Biochemist: This surface of glutathione S-transferase zeta class-like isoform X1 from Iris pallida mixes charged side chains with exposed hydrophobic ones. How can an antibody Fv cover it without stranding charges away from water?

The target: MGDKFSRDEKIAWSQHHIARGFTALEKLLKGSAGKYATGDEPLLADVFLAPQIFAAINRFQMDMSAYPTLARINEAYDELPAFQAALPARQPDAPSSA

The starting Fv, numbered sequentially along each chain: VH: EVQLLESGGGLVQPGGSLRLSCAASGFTFSYYPMNWVRQAPGKGLEWVSSIRAYTGRTYYADSLKGRFTISRDNSKNTLYLQMNSLRAEDTAVYYCARLGNNENDIWGQGTLVTVSS VL: QSVLTQPPSASGTPGQRVTISCTGTSSDGVYLESLSWYQQLPGTAPKLLIYGNSNRPSGVPNRFSGSKSGTSASLAISGLRSEDFADYYCGTYDNISKRQVFGGGTRLEIK

Predicted structure:
């Protein structure tokens, strides 16, 4: 696909692929998740998952009510200062830092 | 159909208390964070409080200074706002709203709270 | 803390295009990734009009459009109609403080 596709078409394509990944993750985590993805302590999986959910919500407008385990885990990430400090809005090069 | 219906507003004297309720229907209430938003007569929208869907964590506007308490009962599909030590400046229409991916995507009709001597 | 600033009023005539601005400022550098717009008709509850800067919920006519560049956002209304007389609010969700923020509102008058 070239640069001439509309922004809406590119977002819809990304939403479709994110939805496939999140559907699979929801099934896998439903039986193994604790407070976080693999238990009651944040591990490497959570370090990668938190920014993916953030982008899905804020950049791609994904409906997280379809993924209740992921939504619950994401609320738990809100209570981790290190995860909040790593959000894109707090990085030195964030567009809105001006 | 997705609906939110507020109740419990009325006339109350300064220093009094009032509890607002918001009945939810047509969606899985327990999946959504919820908001209270108020609007004083002739004024704009002011966020009051929110409650998370899963952790139950609550957040409040600084102007409330601990006088209001948001809560939810998922078994009754109901959101609450306990308002204590009411002041004249709390006079407003109070709306409940569903927070769908950071957006207030469903709103109730509102309930009027009037704080007057 | 984040502040969203809107002009207090705007006006136009039927068929005209108008824009309503919303400018964000933040004392702590809060990222304004996703802006929403709400329409409040006289005597009614607010209704979500635009989400995610530019998306329309089902049932919102395509003559309403949103855009965002940096900390500035705009709601554009083309083909103005008398029923567009309303108050319009921009809003955002501060993902760091977990607080909602609304602009002061813009009253759109139709002549």
């Amino acid at each position: 696909m070239g640069d001439k596709f509309s922004r809406d078409e590119k977002i819809a394509w990304s939403q479709h692929h994110i939805a496939r990944g999140f559907t699979a993750l929801e099934k896998l985590l439903k039986g193994s998740a604790g407070k976080y993805a693999t238990g009651d302590e944040p591990l490497l999986a959570d370090v990668f998952l938190a920014p993916q959910i953030f982008a899905a919500i804020n950049r791609f407008q994904m409906d997280m009510s379809a993924y209740p385990t992921l939504a619950r885990i994401n609320e738990a990430y809100d209570e981790l200062p290190a995860f909040q400090a790593a959000l894109p809005a707090r990085q030195p090069d964030a567009p809105s830092s001006a | 159909e997705v609906q939110l219906l507020e109740s419990g507003g009325g006339l109350v004297q300064p220093g009094g208390s009032l509890r607002l309720s918001c009945a939810a229907s047509g969606f899985t209430f327990s999946y959504y964070p919820m908001n209270w938003v108020r609007q004083a007569p002739g004024k704009g929208l002011e966020w009051v409080s929110s409650i998370r869907a899963y952790t139950g964590r609550t957040y409040y506007a600084d102007s409330l200074k601990g006088r209001f308490t948001i809560s939810r009962d998922n078994s009754k599909n109901t959101l609450y706002l306990q308002m204590n030590s009411l002041r004249a400046e709390d006079t407003a229409v109070y709306y409940c709203a569903r927070l769908g991916n950071n957006e207030n995507d469903i709103w109730g009709q509102g309930t009027l709270v009037t704080v007057s001597s | 803390q984040s502040v969203l600033t809107q002009p207090p009023s705007a006006s136009g005539t039927p068929g005209q295009r108008v824009t309503i601005s919303c400018t964000g400022t933040s004392s702590d550098g809060v990222y304004l990734e996703s802006l929403s717009w709400y329409q409040q008709l006289p005597g009614t509850a607010p209704k979500l009009l635009i989400y995610g800067n530019s998306n329309r919920p089902s049932g919102v006519p395509n003559r309403f459009s949103g855009s965002k560049s940096g900390t500035s956002a705009s709601l554009a209304i083309s083909g103005l109609r008398s029923e567009d007389f309303a108050d319009y609010y921009c809003g955002t969700y501060d993902n760091i403080s977990k607080r909602q923020v609304f602009g002061g509102g813009t009253r759109l008058e139709i002549k």

Structural biologist: It needs partners for the polar groups it buries. Initially, the heavy chain meets the target's Ser65, Pro68, Glu75 and Asp78, and the light chain reaches its Phe54, Gln61 and Arg90. All structures and binding changes here are computed, reflecting how a model rates each interface, and none is measured.

Biochemist: Take heavy-chain Tyr31 to Lys and Thr55 to Glu, with light-chain Tyr31 to His.

Structural biologist: That variant is predicted to bind worse. Heavy-chain Lys31 trades contact with target Pro68 for a hydrogen bond to the Ser65 backbone. Heavy-chain Glu55 still holds target Glu75 but sits near Glu79, where like charges may repel.

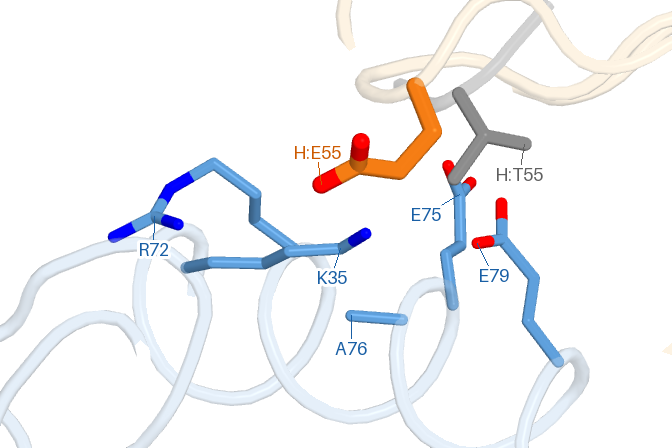
Heavy-chain Thr55 to Glu near target Glu75 and Glu79, with the old side chain gray, the new one orange and target residues blue. These views use one predicted model apiece and draw its polar contacts as dashes; some don't hold up in repeat predictions, and the text doesn't count them.

Biochemist: What about heavy-chain Arg52 to Asn and Tyr54 to His, with light-chain Glu33 to Arg and Tyr51 to Ile?

Structural biologist: It underperforms in silico. Heavy-chain His54 keeps the tyrosine's contacts, but neutral Asn52 cannot replace the salt bridge to target Asp78. The Fv also moves, and light-chain Ile51 lacks the old contact with target Gln61.

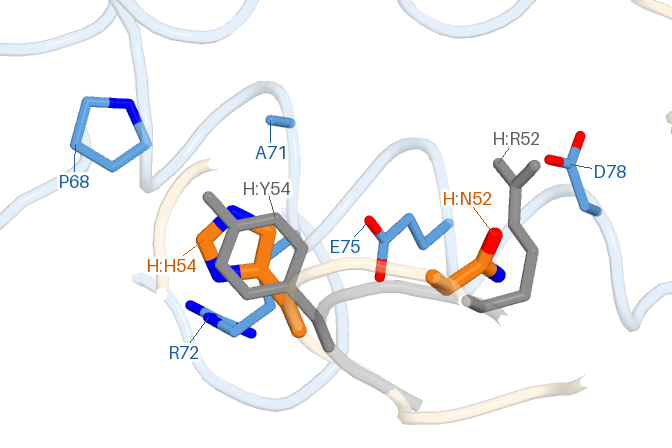
Heavy-chain Tyr54 to His and Arg52 to Asn, with target Arg72, Glu75 and Asp78.

Biochemist: And heavy-chain Tyr31 to Arg with Gly100 to Arg?

Structural biologist: The predicted effect is positive, so this becomes the parent sequence. Heavy-chain Arg31 keeps contact with target Pro68 and adds a hydrogen bond to the Ser65 backbone. Heavy-chain Arg100 forms a salt bridge to target Asp63, where glycine offered nothing. Either could explain the gain.

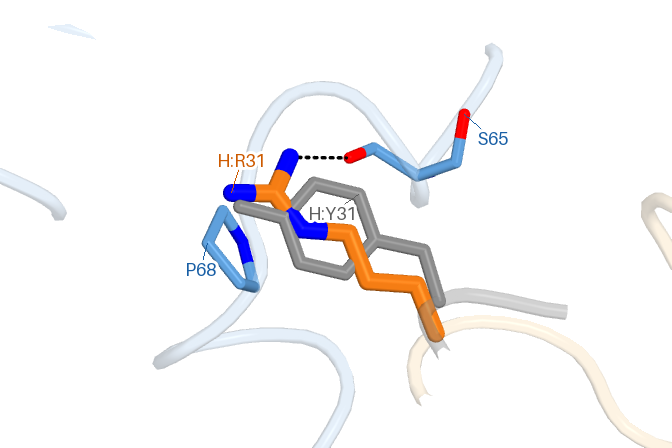
Heavy-chain Tyr31 to Arg beside target Ser65 and Pro68.

Biochemist: Consider heavy-chain Arg31 to Gly and Tyr54 to Trp, with light-chain Glu33 and Ser34 each to Asp.

Structural biologist: This is a far poorer predicted binder. Glycine gives up the arginine's hold on target Ser65 and Pro68, and the Fv repositions. Heavy-chain Trp54 retains the tyrosine's partners and light-chain Asp33 pairs with target Arg90, apparently without compensating.

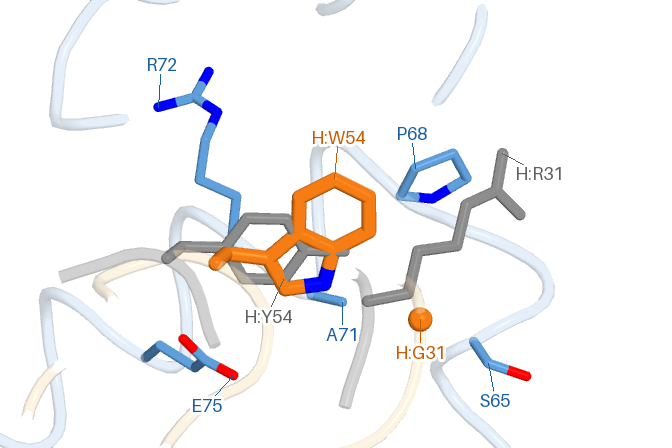
Heavy-chain Tyr54 to Trp and Arg31 to Gly, with target Ser65, Pro68 and Glu75.

Biochemist: How about heavy-chain Arg52 to Asn and Thr55 to Gly, with light-chain Tyr31 to Asp and Glu33 to Tyr?

Structural biologist: That is predicted to be severely damaging. The model cannot place the Fv reliably, so the new contacts are unknown. The substitutions remove side chains that engaged target Asp78, Glu75, Ser97 and Asn58, and any of these losses might matter.

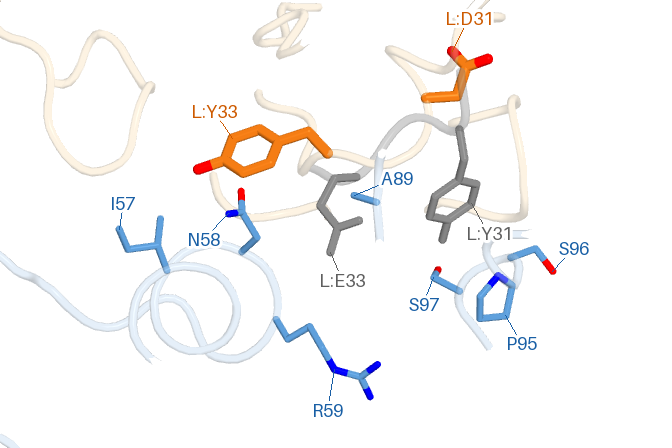
Light-chain Tyr31 to Asp and Glu33 to Tyr, overlaid on the parent's pose near target Asn58, Ala89 and Ser97.

Biochemist: Suppose heavy-chain Ala53 goes to Lys and light-chain Ile96 to Thr.

Structural biologist: Predicted binding is much worse, again with no trustworthy arrangement. In the parent, heavy-chain Ala53 bonds to target Glu75 through its backbone, and light-chain Ile96 rests against target Arg90. Lysine might crowd the former spot, while threonine offers less nonpolar surface.

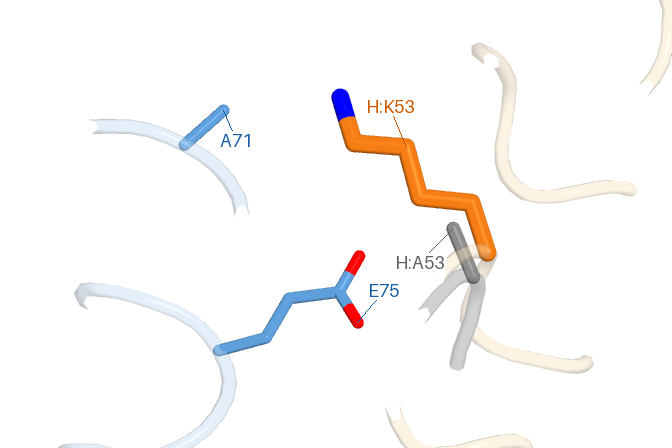
Heavy-chain Ala53 to Lys near target Ala71 and Glu75.

Biochemist: What of heavy-chain Tyr32 to Met and Arg52 to Ser, with light-chain Ser34 to Pro?

Structural biologist: The predicted effect is negative. Methionine lacks the hydroxyl that can bond to target Ser65 and only grazes that residue. Heavy-chain Ser52 hydrogen-bonds to target Glu75, but the Asp78 salt bridge is gone and the Fv sits differently.

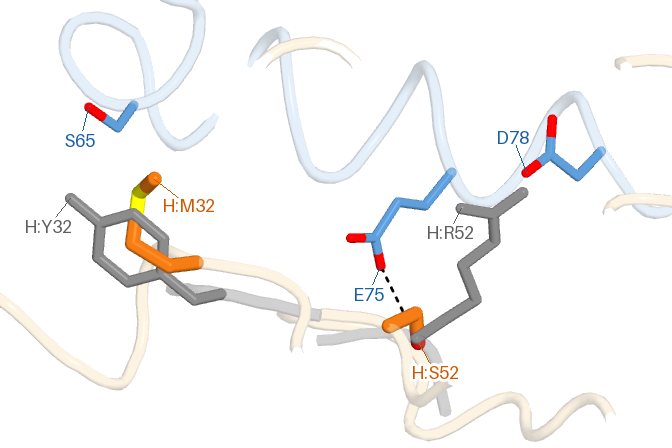
Heavy-chain Arg52 to Ser and Tyr32 to Met, with target Ser65, Glu75 and Asp78.

Biochemist: Take heavy-chain Ala53 to Leu and Tyr54 to Phe, with light-chain Tyr31 to Ile.

Structural biologist: It underperforms badly in silico. Heavy-chain Leu53 presses against target Arg72 and Glu75, while Phe54 leaves the target's Ala71 for its Lys35, Ala76 and Glu79. The added bulk may displace the loop. Light-chain Ile31 also loses the tyrosine's contact with target Ser97.

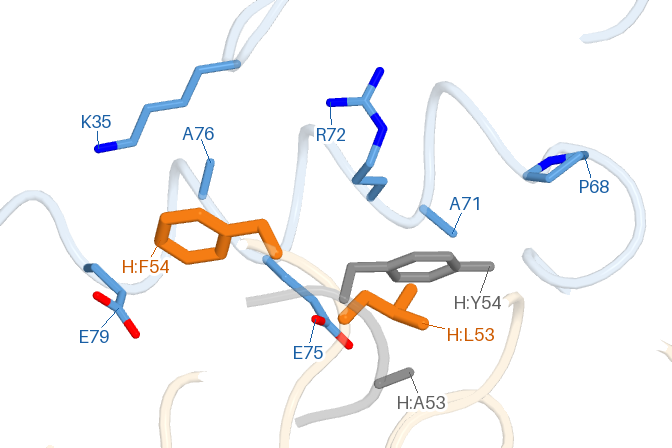
Heavy-chain Tyr54 to Phe and Ala53 to Leu among target Lys35, Ala71, Arg72, Glu75 and Glu79.

Biochemist: And heavy-chain Glu103 to Asn, with light-chain Asn53 to Asp and Asn95 to Tyr?

Structural biologist: This is a better predicted binder, and all three substitutions enter the parent sequence. Light-chain Asn95 only skimmed the target in the previous parent, whereas Tyr95 lies against target Phe54 and hydrogen-bonds to Asn58. A ring with a polar tip plausibly suits that mixed patch. The other substitutions make little contact, but the Fv resettles, so credit is uncertain.

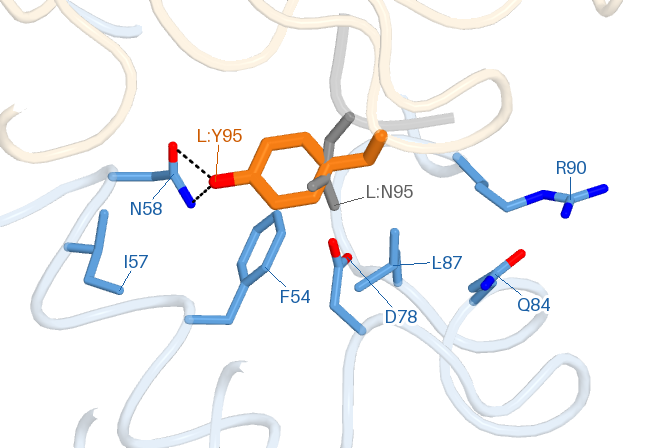
Light-chain Asn95 to Tyr near target Phe54, Asn58 and Leu87.

Biochemist: What happens with heavy-chain Arg31 to Glu and Arg100 to Pro?

Structural biologist: The pair is predicted to be damaging. Glutamate loses the arginine's contact with target Pro68 and its bond to the Ser65 backbone carbonyl, which needs a donor. Proline abandons the salt bridge to target Asp63.

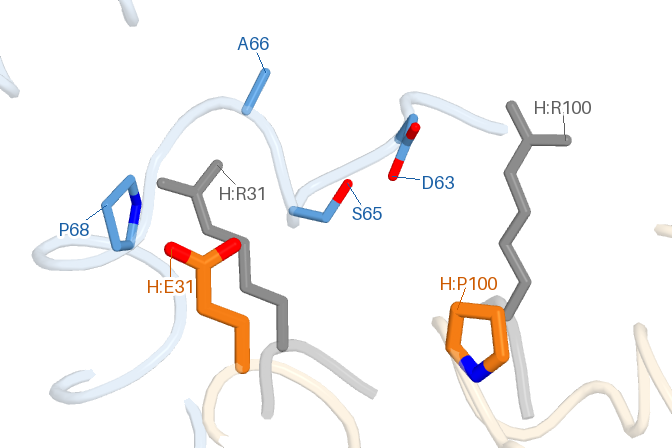
Heavy-chain Arg31 to Glu and Arg100 to Pro, with target Asp63, Ser65 and Pro68.

Biochemist: How does heavy-chain Tyr54 to Ile fare with light-chain Tyr31 to Pro?

Structural biologist: It is predicted to bind far worse. Isoleucine keeps target Arg72 and Glu75 but no longer reaches Pro68 and Ala71, which the longer ring covered. Light-chain Pro31 loses contact with target Pro92, so either lost tyrosine could be responsible.

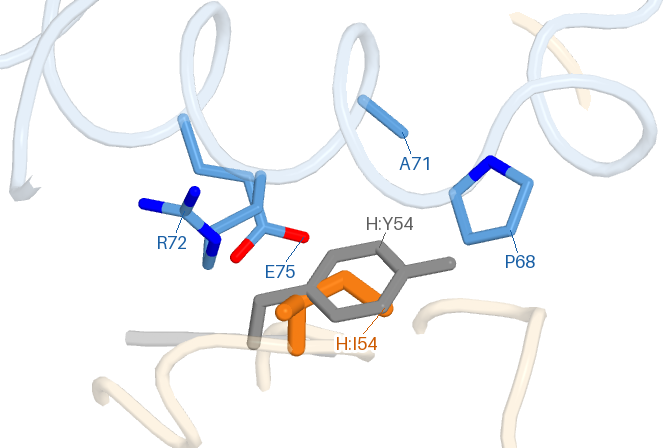
Heavy-chain Tyr54 to Ile beside target Pro68, Ala71, Arg72 and Glu75.

Biochemist: Consider heavy-chain Thr55 to Gly, with light-chain Tyr31 to Asp and Lys98 to Arg.

Structural biologist: The predicted effect is strongly negative. Threonine held target Glu75 through both backbone and hydroxyl, and glycine keeps neither bond. Light-chain Asp31 lets go of target Pro92. Light-chain Arg98 preserves the bond to the target's Asp78 backbone, though not the lysine's close fit, and the Fv moves.

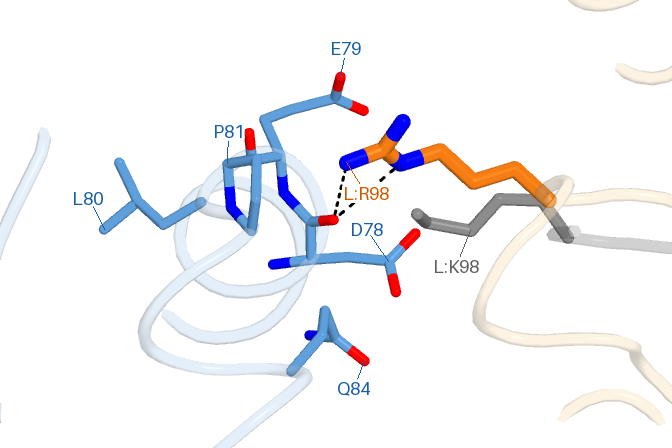
Light-chain Lys98 to Arg near target Asp78, Glu79 and Gln84.

Biochemist: What about heavy-chain Asp105 to Lys, with light-chain Tyr51 to Ile, Asp53 to Glu and Gln100 to Asn?

Structural biologist: This outperforms the parent sequence in silico and replaces it. Light-chain Glu53, longer than aspartate, reaches a salt bridge with target Arg7, and Ile51 keeps the contact with target Gln61. Neither of the other substitutions touches the target steadily. As the Fv adjusts, heavy-chain Tyr32 bonds to target Asp63 as Arg100 withdraws, and heavy-chain Asn101 pairs backbones with target Met64. The benefit may lie in this overall reseating.

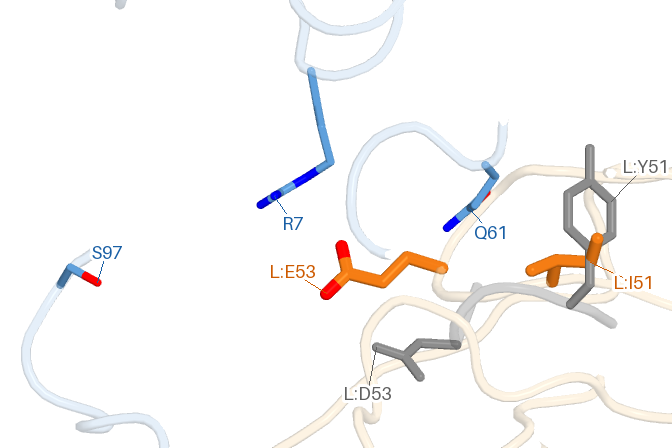
Light-chain Tyr51 to Ile and Asp53 to Glu, with target Arg7 and Gln61.

Biochemist: Take heavy-chain Tyr32 to Asp, Pro33 to Val and Tyr59 to Leu, with light-chain Leu32 to Arg.

Structural biologist: That is a poorer predicted binder. Heavy-chain Asp32 loses the tyrosine's bonds to target Asp63 and Ser65 and brings negative charge toward an acidic spot. The other substituted residues have little contact. Heavy-chain Arg100 regains its salt bridge, but the backbone pairing with target Met64 disappears.

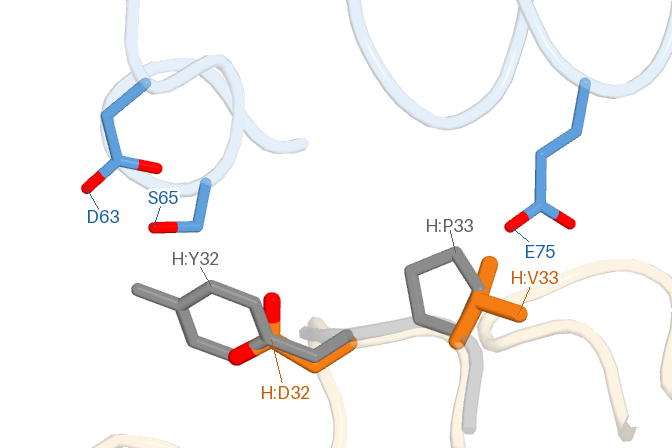
Heavy-chain Tyr32 to Asp and Pro33 to Val, with target Asp63, Ser65 and Glu75.

Biochemist: And heavy-chain Asn103 to Glu, with light-chain Ile51 to Tyr and Glu53 to Asn?

Structural biologist: Predicted binding is worse. Light-chain Tyr51 still meets target Gln61, but Asn53 loses the Arg7 salt bridge. Heavy-chain Glu103 restores an acid where asparagine brushed target Asp63. Repulsion might explain why its loop loses contacts with the target's Asp63 and Met64.

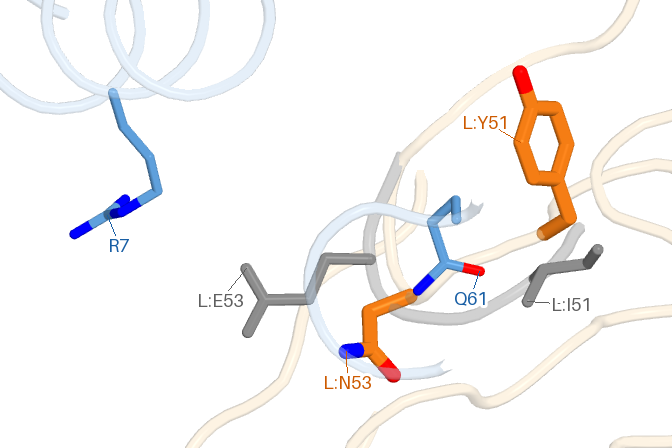
Light-chain Ile51 to Tyr and Glu53 to Asn, with target Arg7 and Gln61.

Biochemist: How about heavy-chain Arg57 to Lys with light-chain Ser54 to Asn?

Structural biologist: These are predicted to be tolerated, without displacing the parent sequence. Lysine keeps the positive charge and makes firmer contact with target Glu79. Asparagine drops the serine's hydrogen bond to target Asp8, so that bond is either minor or offset.

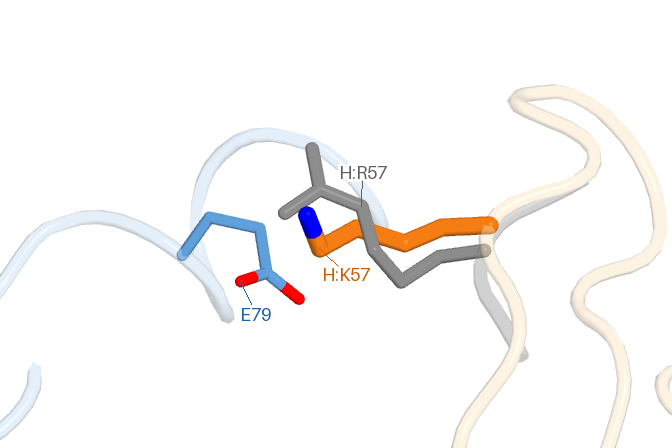
Heavy-chain Arg57 to Lys beside target Glu79.

Biochemist: Suppose light-chain Gly29 goes to Ala and Glu53 to Asp.

Structural biologist: The predicted effect is neutral, and the parent stays. Aspartate preserves the salt bridge to target Arg7, suggesting either acid can serve in this arrangement. Alanine, like glycine, has no lasting target contact.

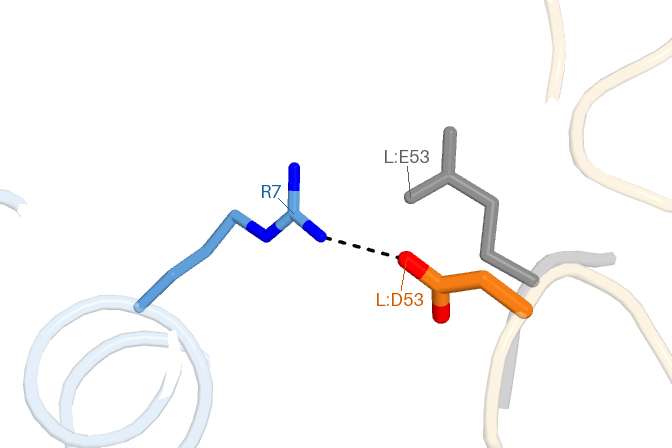
Light-chain Glu53 to Asp beside target Arg7.

Biochemist: What of light-chain Glu53 to Asp, Ser54 to Asn and Ser97 to Leu?

Structural biologist: Predicted binding is about the same, so the parent is kept. The links to target Arg7 and Asp8 both vanish, while light-chain Leu97 stays clear of the target and heavy-chain Asn103 settles against target Gln61. Those peripheral links therefore look dispensable.

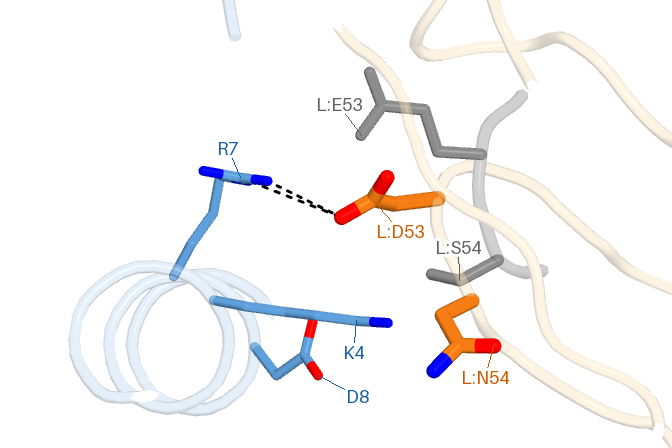
Light-chain Glu53 to Asp and Ser54 to Asn, with target Lys4, Arg7 and Asp8.

Biochemist: Which design is best overall?

Structural biologist: The one carrying heavy-chain Arg31, Arg100, Asn103 and Lys105 with light-chain Ile51, Glu53, Tyr95 and Asn100. It is predicted to bind far better than the start, with a confidently modelled interface.

Its sequence: VH: EVQLLESGGGLVQPGGSLRLSCAASGFTFSRYPMNWVRQAPGKGLEWVSSIRAYTGRTYYADSLKGRFTISRDNSKNTLYLQMNSLRAEDTAVYYCARLRNNNNKIWGQGTLVTVSS VL: QSVLTQPPSASGTPGQRVTISCTGTSSDGVYLESLSWYQQLPGTAPKLLIIGESNRPSGVPNRFSGSKSGTSASLAISGLRSEDFADYYCGTYDYISKRNVFGGGTRLEIK

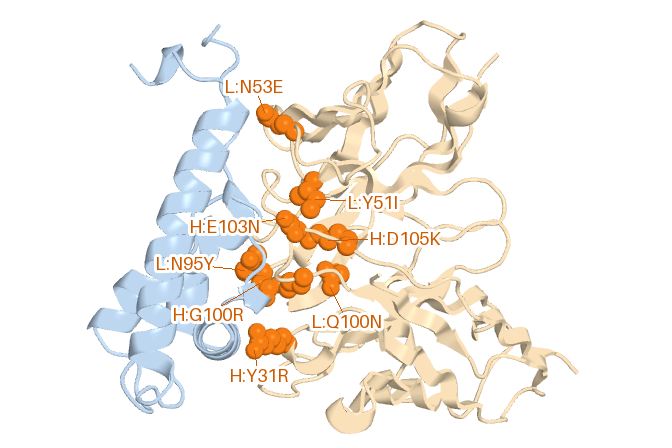
The final complex, with the target pale blue, the binder pale orange and side chains that differ from the start as orange spheres.

Biochemist: So what does this target want from a binder?

Structural biologist: Substitutions always came in groups, so individual preferences are inferred. Around the target's Glu75 and Asp78, the predictions favor heavy-chain Arg52 for its charge, a small Ala53, Tyr54 to span the neighboring helix surface, and Thr55 for hydrogen bonding. Around the target's Asp63, Ser65 and Pro68, they favor long side chains that donate hydrogen bonds, heavy-chain Arg31 and Tyr32, with heavy-chain Asn101 pairing backbones with target Met64.

On the light chain, they favor the aromatic Tyr31 and Tyr95 against target Phe54, and Ile51 fits beside target Gln61. An acid at light-chain position 53 can meet target Arg7, though that edge seems forgiving. They argue against acids at heavy-chain positions 31, 32, 55 and 103, bulk at heavy-chain position 53, and trimming the side chains that grip the target's Ser65, Pro68, Glu75 and Asp78.